Varying a minibinder against MbtH

The target is the protein MbtH from Mycobacterium bovis.

Target sequence: MSTNPFDDDNGAFFVLVNDEDQHSLWPVFADIPAGWRVVHGEASRAACLDYVEKNWTDLRPKSLRDAMAED

Starting minibinder: SQSPPDLKIKIIAKVNGNFAMLNAGGPPELSTREFARDVRRKIRANRVDIDKELLALLRAHKATVTKPRVRKKYAEFIRNLKEELAKN

In silico complex, binder last:
Amino acid sequence: MSTNPFDDDNGAFFVLVNDEDQHSLWPVFADIPAGWRVVHGEASRAACLDYVEKNWTDLRPKSLRDAMAED
Amino acid sequence: SQSPPDLKIKIIAKVNGNFAMLNAGGPPELSTREFARDVRRKIRANRVDIDKELLALLRAHKATVTKPRVRKKYAEFIRNLKEELAKN
Repeated sequence: MSTNPFDDDNGAFFVLVNDEDQHSLWPVFADIPAGWRVVHGEASRAACLDYVEKNWTDLRPKSLRDAMAED
Repeated sequence: SQSPPDLKIKIIAKVNGNFAMLNAGGPPELSTREFARDVRRKIRANRVDIDKELLALLRAHKATVTKPRVRKKYAEFIRNLKEELAKN
């Protein structure tokens, strides 16, 4: 049993992305936090996760990727 | 592998959401131990070997958290997850 809204298979979600290219599920009932923008949804949890799988190809935050490429 | 990318992506997207909500002043009641147990349960149910890679990615994501209290909570979650993963 889960009370975490991020686990609600019956909920509606956005996919949010920030300037680090980090992706997040986000329940639509919560105010969108500063620094994050909607790139997908409103959609089911499964559809949002499918979007993330197809679009988030490098899971490392952008700042880490940039630091590693510096070498 | 057919499973590891999907599971890592799902876990990190959920973790990012939880800590973004906390960083925005959301509910203070996130139990990092309970959250770590849930993540371990999901990994073991899927029978995948992603422990080391997931921990490394989570540490990289923790480093982007700007509020010190939230970053400390994230570090606590990662420590708890490492402990949970060591159990079996």

All structures and binding changes here come from a model's prediction and assessment of each variant's interface, not from measurement.

Trial 1 makes I9A, N18F and M21A in the starting design, our first template. In the binder's first helix, I9 rests on the target's V52, E53 and L59, N18 meets its N4 and F6, and M21 covers its F6, W26 and P27. Computed binding goes down sharply. A9 reaches only the target's W56, F18 loses a hydrogen bond to N4, and A21 lets go of P27. Lost packing is a plausible cause, though no single mutation can be blamed.

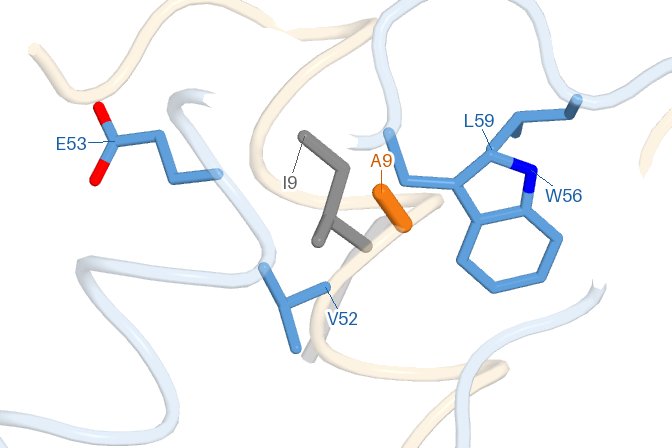
I9A beside the target's V52, E53, W56 and L59, with the old side chain gray, the new one orange and target residues blue. In every panel, a dashed line is a polar contact in that particular model; the description keeps to bonds found in a majority of the models.

Trial 2 tries V48Q in a loop and K73E in the fourth helix, where neither original residue keeps contact with MbtH. The pair is predicted to be harmless. The replacements also stay off the target, which probably explains the lack of effect, and the template is unchanged.

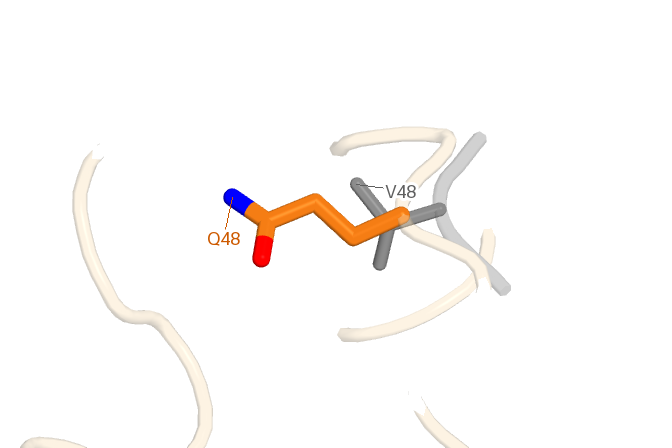
V48Q, with no target residue near enough to draw.

Trial 3 brings K14I and N18Y to the first helix. K14 forms a salt bridge with the target's D7, while N18 hydrogen-bonds to its N4 and touches its F6. Computed binding goes up slightly, and this becomes the template. I14 now lies against the target's L49 and Y18 against F6, so nonpolar packing may a little more than repay the lost polar bonds.

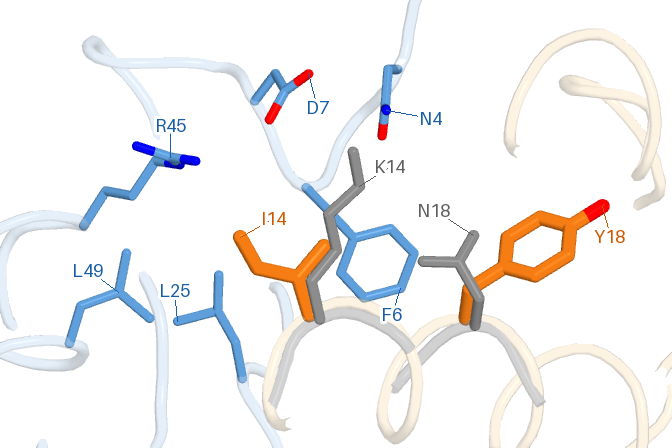
K14I and N18Y with the target's N4, F6, D7 and L49.

Trial 4 moves to the third helix with A60H and H61A. In this template, A60 touches the target's P61, and the binder's H61 touches the target's W36. By the model, the variant is about as likely to bind, so the template stays. H60 extends to the target's L64, while A61 only grazes Q22. A gain may be offsetting a loss.

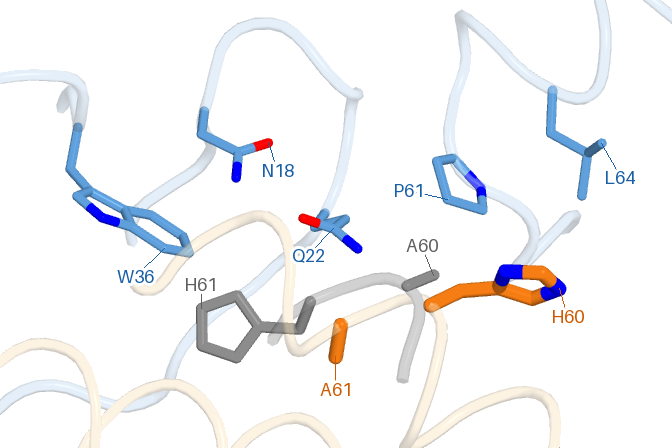
A60H and H61A near the target's Q22, W36, P61 and L64.

Trial 5 combines A13M, G17L and L30Y. A13 and G17 sit close against a target strand, their backbones hydrogen-bonded to its L25 and S24 respectively, and the loop residue L30 touches the target's N4. The set is predicted to be severely damaging. All three new side chains reach more of MbtH, but the binder's N16 loses its hydrogen bond to the target's H23 backbone. Bulk at 13 and 17 may keep the helix from seating properly.

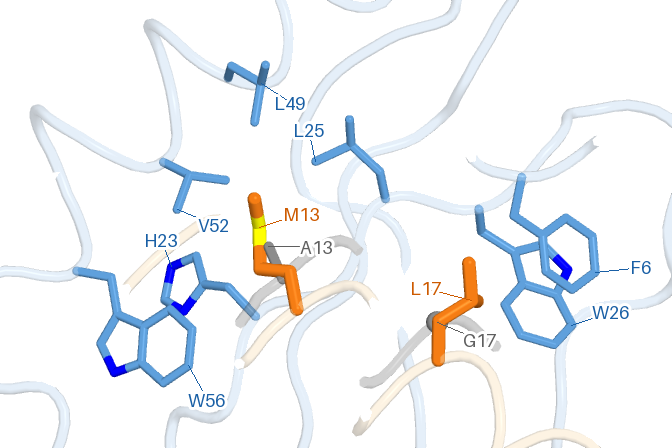
A13M and G17L among the target's F6, H23, L25, W26 and V52.

In trial 6, the mutations are I12L and Y18F, at residues that lean on the target's W56 and F6 respectively. Computed binding holds level, and neither is kept. L12 retains W56 and adds the target's L59, and F18 stays on F6. Both swaps preserve the nonpolar contact, and the tyrosine hydroxyl appears dispensable.

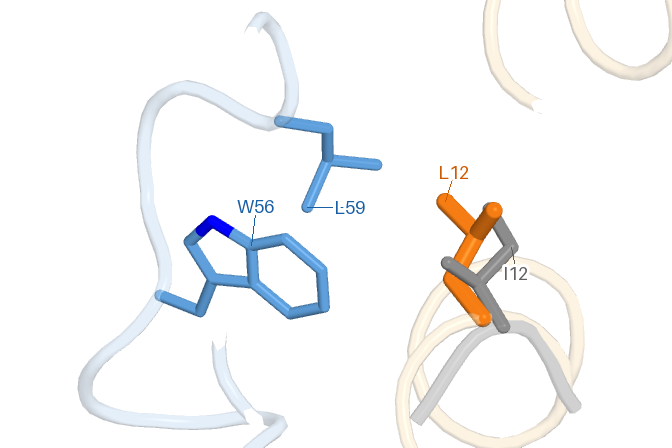
I12L next to the target's W56 and L59.

Trial 7 pairs K10E with P28I. K10 lies on the target's L49 and makes a salt bridge with its E53, whereas P28, in a loop, has no lasting contact. The change is predicted to be advantageous, and both mutations join the template. E10 keeps L49 and pairs with the target's R45, while I28 settles against its P5 and F6. The new charge pairing, the loop's nonpolar contact or both could be responsible.

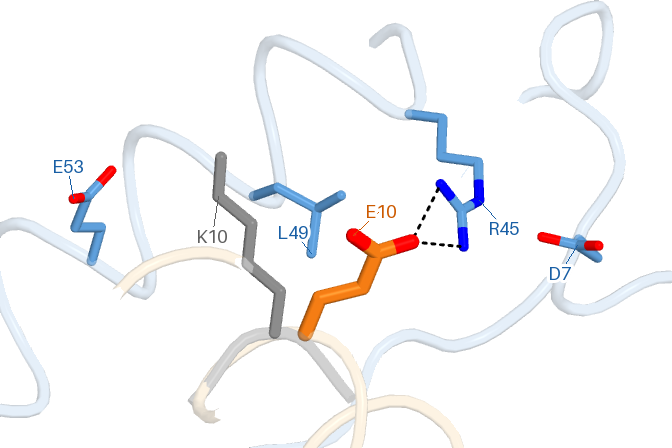
K10E with the target's D7, R45, L49 and E53.

Trial 8 introduces P5R, D6A and G26I. P5, early in the first helix, and G26, in the following loop, have no regular partner, and D6 just brushes the target's E53. Computed binding goes up, making this the new template. R5 hydrogen-bonds to the target backbone at W56 and T57, and I26 meets the target's W26. These added contacts probably help, as may removing a negative charge beside E53.

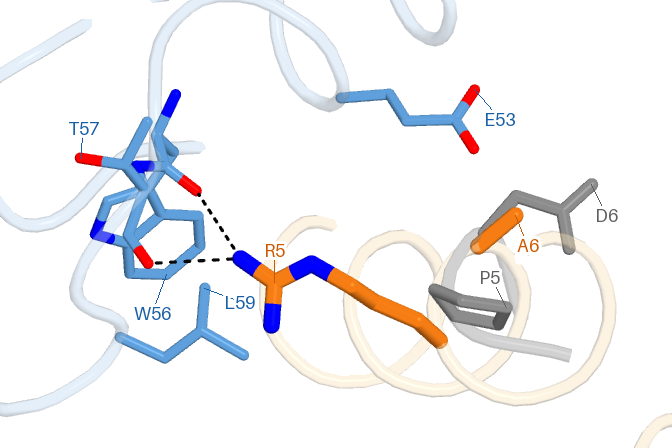
P5R and D6A near the target's E53, W56, T57 and L59.

Trial 9 tests I9Y and A13Y. I9 contacts the target's V52, E53 and L59, while A13 sits against its S24 and shares a backbone hydrogen bond with L25. By the model, this variant is far less likely to bind. Y13 keeps that bond and reaches the target's C48, L49 and V52, but Y9 loses V52 and the binder's R5 loses its bond to W56. As in trial 5, crowding at position 13 is a suspect, though it never changes alone.

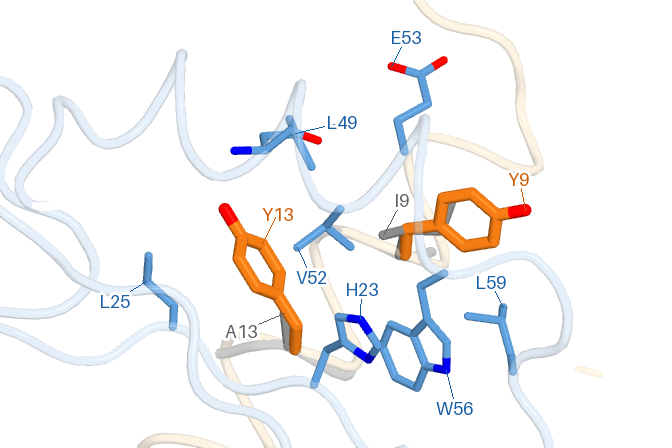
A13Y and I9Y among the target's L25, L49, V52, E53 and L59.

Trial 10 makes A24W and I26E. A24 is barely within reach of the target's P33, and I26 rests on its W26. The pair is predicted to be harmful. W24 gains contact with the target's P33 and A34, but E26 gives up the tryptophan and sits near the target's D31. Trading nonpolar packing for repulsion between two acids probably outweighs whatever W24 adds.

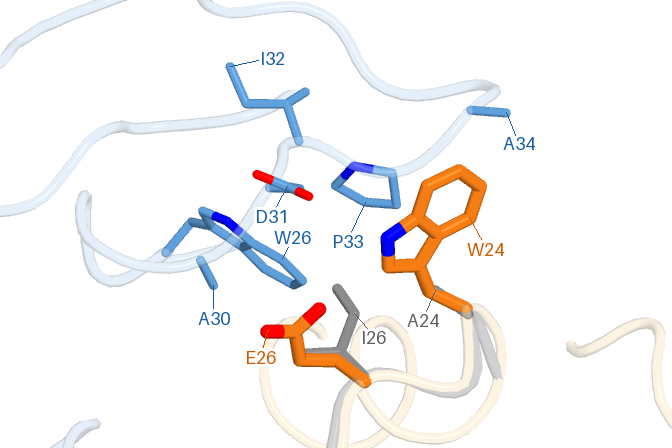
A24W and I26E beside the target's W26, D31, P33 and A34.

Trial 11 spreads I14L, L30T and A60Y across the binder. On the target, I14 touches F6 and L25, L30 touches N4, and A60 touches P61. Computed binding hardly moves, and the template stands. L14 makes only glancing contacts, T30 stays on N4, and Y60 adds the target's L64. Looser packing at one site may balance fuller packing at another.

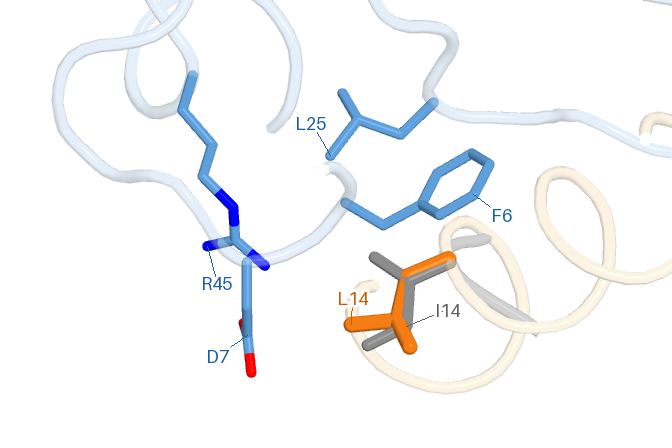
I14L with the target's F6, D7, L25 and R45.

Trial 12 puts in three rings with A6H, E10Y and A60F. A6 skims the target's E53, E10 engages its R45 and L49, and A60 lies on its P61. The mutations are predicted to be tolerated, without a gain that would change the template. H6 hydrogen-bonds to E53, Y10 replaces the salt bridge to R45 with a hydrogen bond, and F60 spreads to the target's S63 and L64. Losses elsewhere, including the binder's Y18 leaving F6, may cancel these additions.

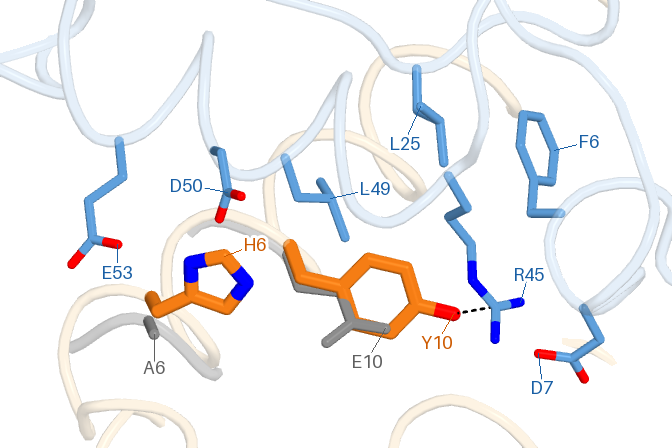
E10Y and A6H near the target's L25, R45, L49, D50 and E53.

Trial 13 replaces two positive residues through R5M and K42I. R5 bonds to the target backbone at W56 and T57, and K42, in the second helix, forms a salt bridge with the target's D7 while lying near its R45. Computed binding is essentially unchanged, as is the template. M5 finds the target's L59, and I42 scarcely reaches D7. New packing and less repulsion from R45 may compensate for the missing polar bonds.

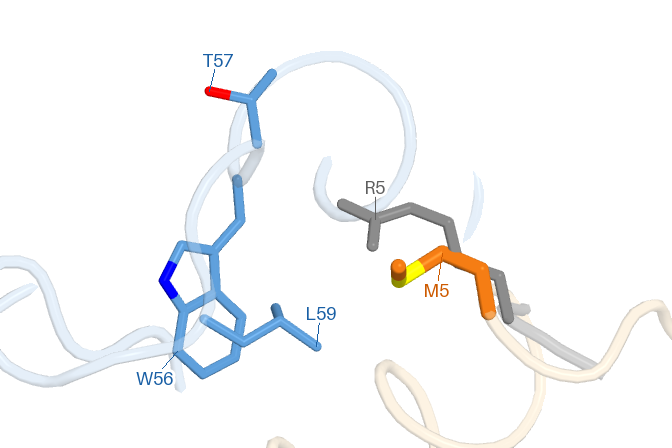
R5M beside the target's W56, T57 and L59.

Trial 14 consists of Q2N, I9M and D38A. Q2 has no stable contact, I9 meets the target's V52, E53 and L59, and D38 hydrogen-bonds to its N4 close to the like-charged D7. The model finds binding neither more nor less likely, so nothing carries forward. M9 adds the target's W56, while A38 sheds both the hydrogen bond and the repulsion, perhaps an even trade.

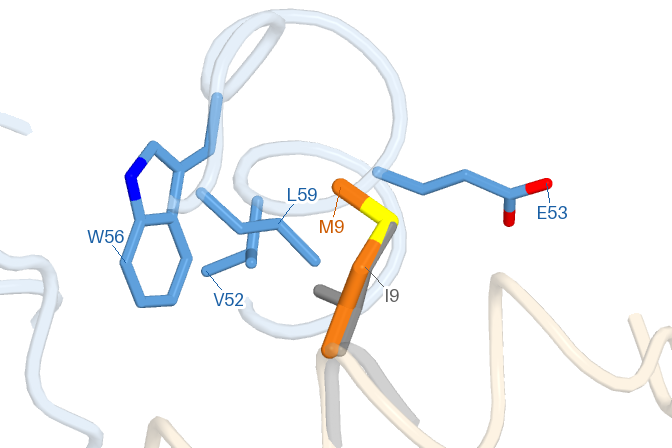
I9M with the target's V52, E53, W56 and L59.

Trial 15 couples M21A with V39I. M21 spans the target's F6, W26 and P27, while V39, in the second helix, stays clear of MbtH. Computed binding goes down. A21 holds only W26, I39 hardly reaches the target's N4, and the binder's G17 loses its bond to S24. The methionine's long, flexible side chain probably helps fill this aromatic patch.

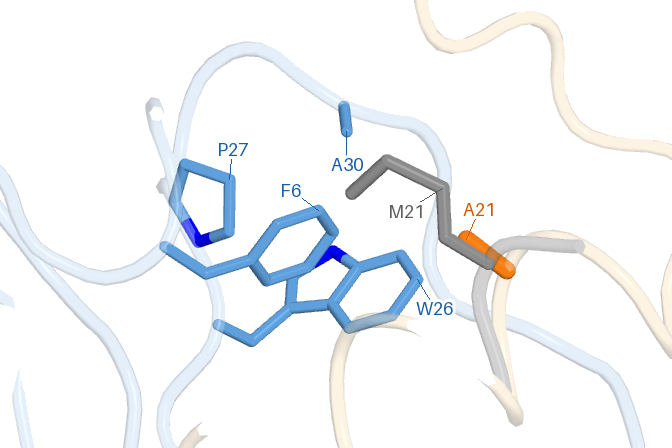
M21A near the target's F6, W26, P27 and A30.

Trial 16 groups I9A, I14E and M21A. On the target, I9 covers V52, E53 and L59, I14 covers F6 and L25, and M21 covers F6, W26 and P27. The combination is predicted to be harmless, though it is not adopted. Both alanines lose contacts, but E14 hydrogen-bonds to the target's N4 and forms a salt bridge with its R45. So M21 is not indispensable, and the changes at 9 or 14 may make up for its loss.

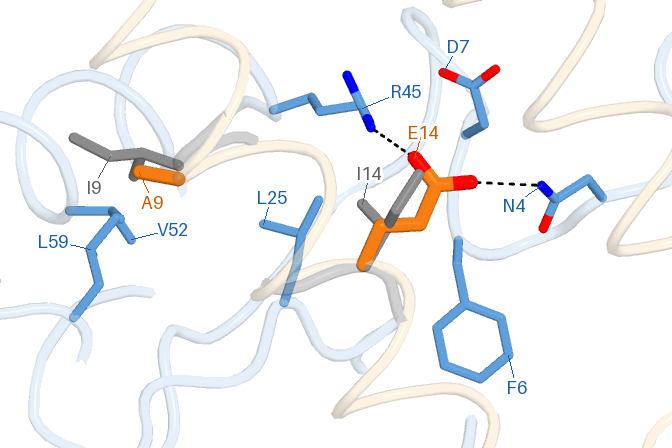
I14E and I9A among the target's N4, F6, D7, R45, V52 and L59.

Trial 17 changes two neighbors with G17Q and Y18W. The backbone of G17 bonds to the target's S24, and Y18 lies on its F6. The result is less likely to bind, by the model. Q17 keeps the bond and presses on the target's L25, W26 and P27, but W18 finds no consistent partner and the binder's M21 comes off F6. Either enlargement could be disturbing the fit around F6.

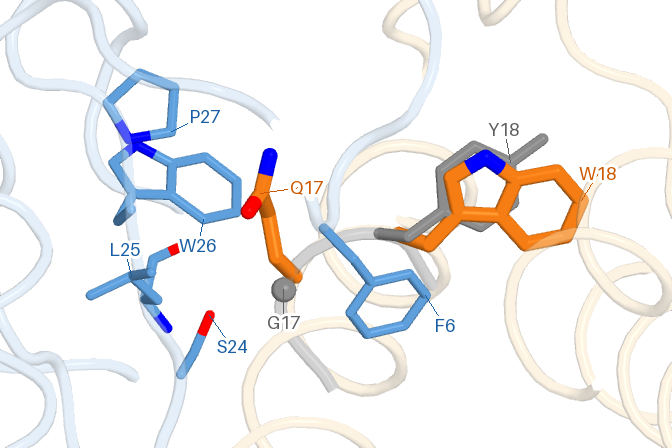
G17Q and Y18W with the target's F6, S24, L25, W26 and P27.

Trial 18 applies I9A and Y18F, where I9 touches the target's V52, E53 and L59 and Y18 touches its F6. The pair is predicted to be helpful and enters the template. A9 keeps only L59, and F18 remains on F6. Nearby, the binder's R5 and A6 engage the target's E53, and A13 reaches V52, suggesting that a smaller residue at 9 lets the helix settle closer. Y18F brings no evident gain in trial 6, while A9 and F18 both appear in the much poorer trial 1 variant, so the benefit seems to depend on the surrounding sequence.

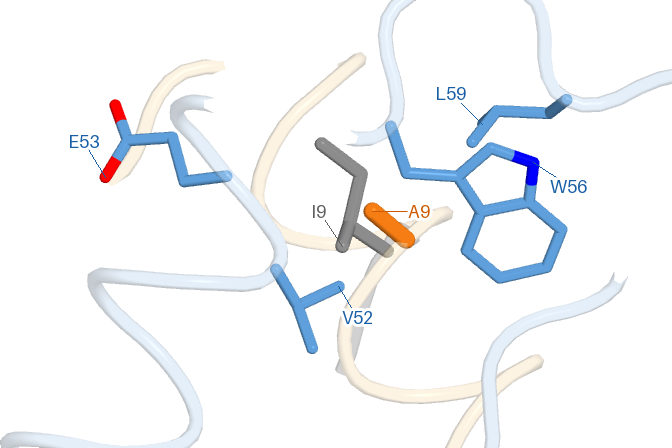
I9A next to the target's V52, E53, W56 and L59.

Trial 19 makes R5S and I14Q. R5 now hydrogen-bonds to the target backbone at E53 and W56, and I14 touches the target's F6. Computed binding stays about the same, and the template is retained. S5 merely brushes the target's L59, while Q14 hydrogen-bonds to its D7 and the F6 backbone, possibly replacing the bonds lost with the arginine.

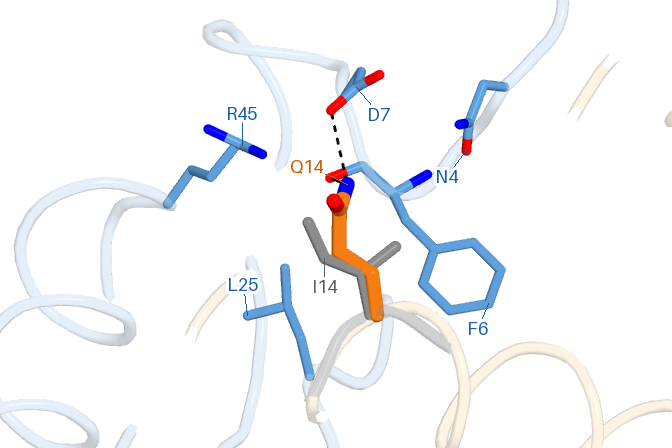
I14Q beside the target's N4, F6, D7, L25 and R45.

The best design overall comes from trial 18 and carries P5R, D6A, I9A, K10E, K14I, N18F, G26I and P28I. By the model, it is far more likely to bind than the starting design, and its interface is predicted with confidence.

Final sequence: SQSPRALKAEIIAIVNGFFAMLNAGIPIELSTREFARDVRRKIRANRVDIDKELLALLRAHKATVTKPRVRKKYAEFIRNLKEELAKN

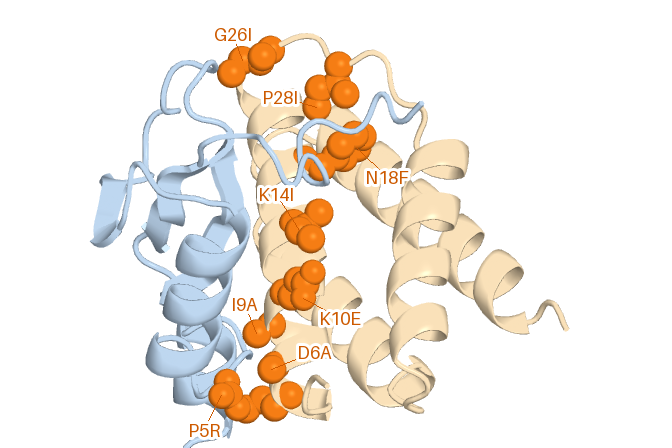
The final complex, with MbtH pale blue, the binder pale orange and side chains that differ from the start as orange spheres.

The predictions favor a binder whose first helix lies close along the target strand from H23 to W26. Small residues at binder positions 13 and 17 suit that approach, with their backbones bonding to the target's L25 and S24 and the binder's N16 bonding to H23. Alanine at 9 also fits in the right setting. Around this center, the model favors nonpolar side chains: isoleucine or leucine at 12 for the target's W56, phenylalanine or tyrosine at 18 for F6, generally methionine at 21 for F6, W26 and P27, and isoleucine at 26 for W26. The binder's L57, H61 and T64 supply a further patch around the target's Q22, L59 and P61.

The edges are more permissive. Arginine at binder position 5, alanine at 6, glutamate at 10 and isoleucine at 28 accompany predicted gains, yet positions 5, 6, 10, 14 and 60 accept quite different side chains. The predictions argue against combinations that put bulk at 13 or 17, tryptophan at 18 or an acid at 26 near the target's D31, and against trimming M21 without compensation. They favor a closely seated helix over simply touching more of MbtH.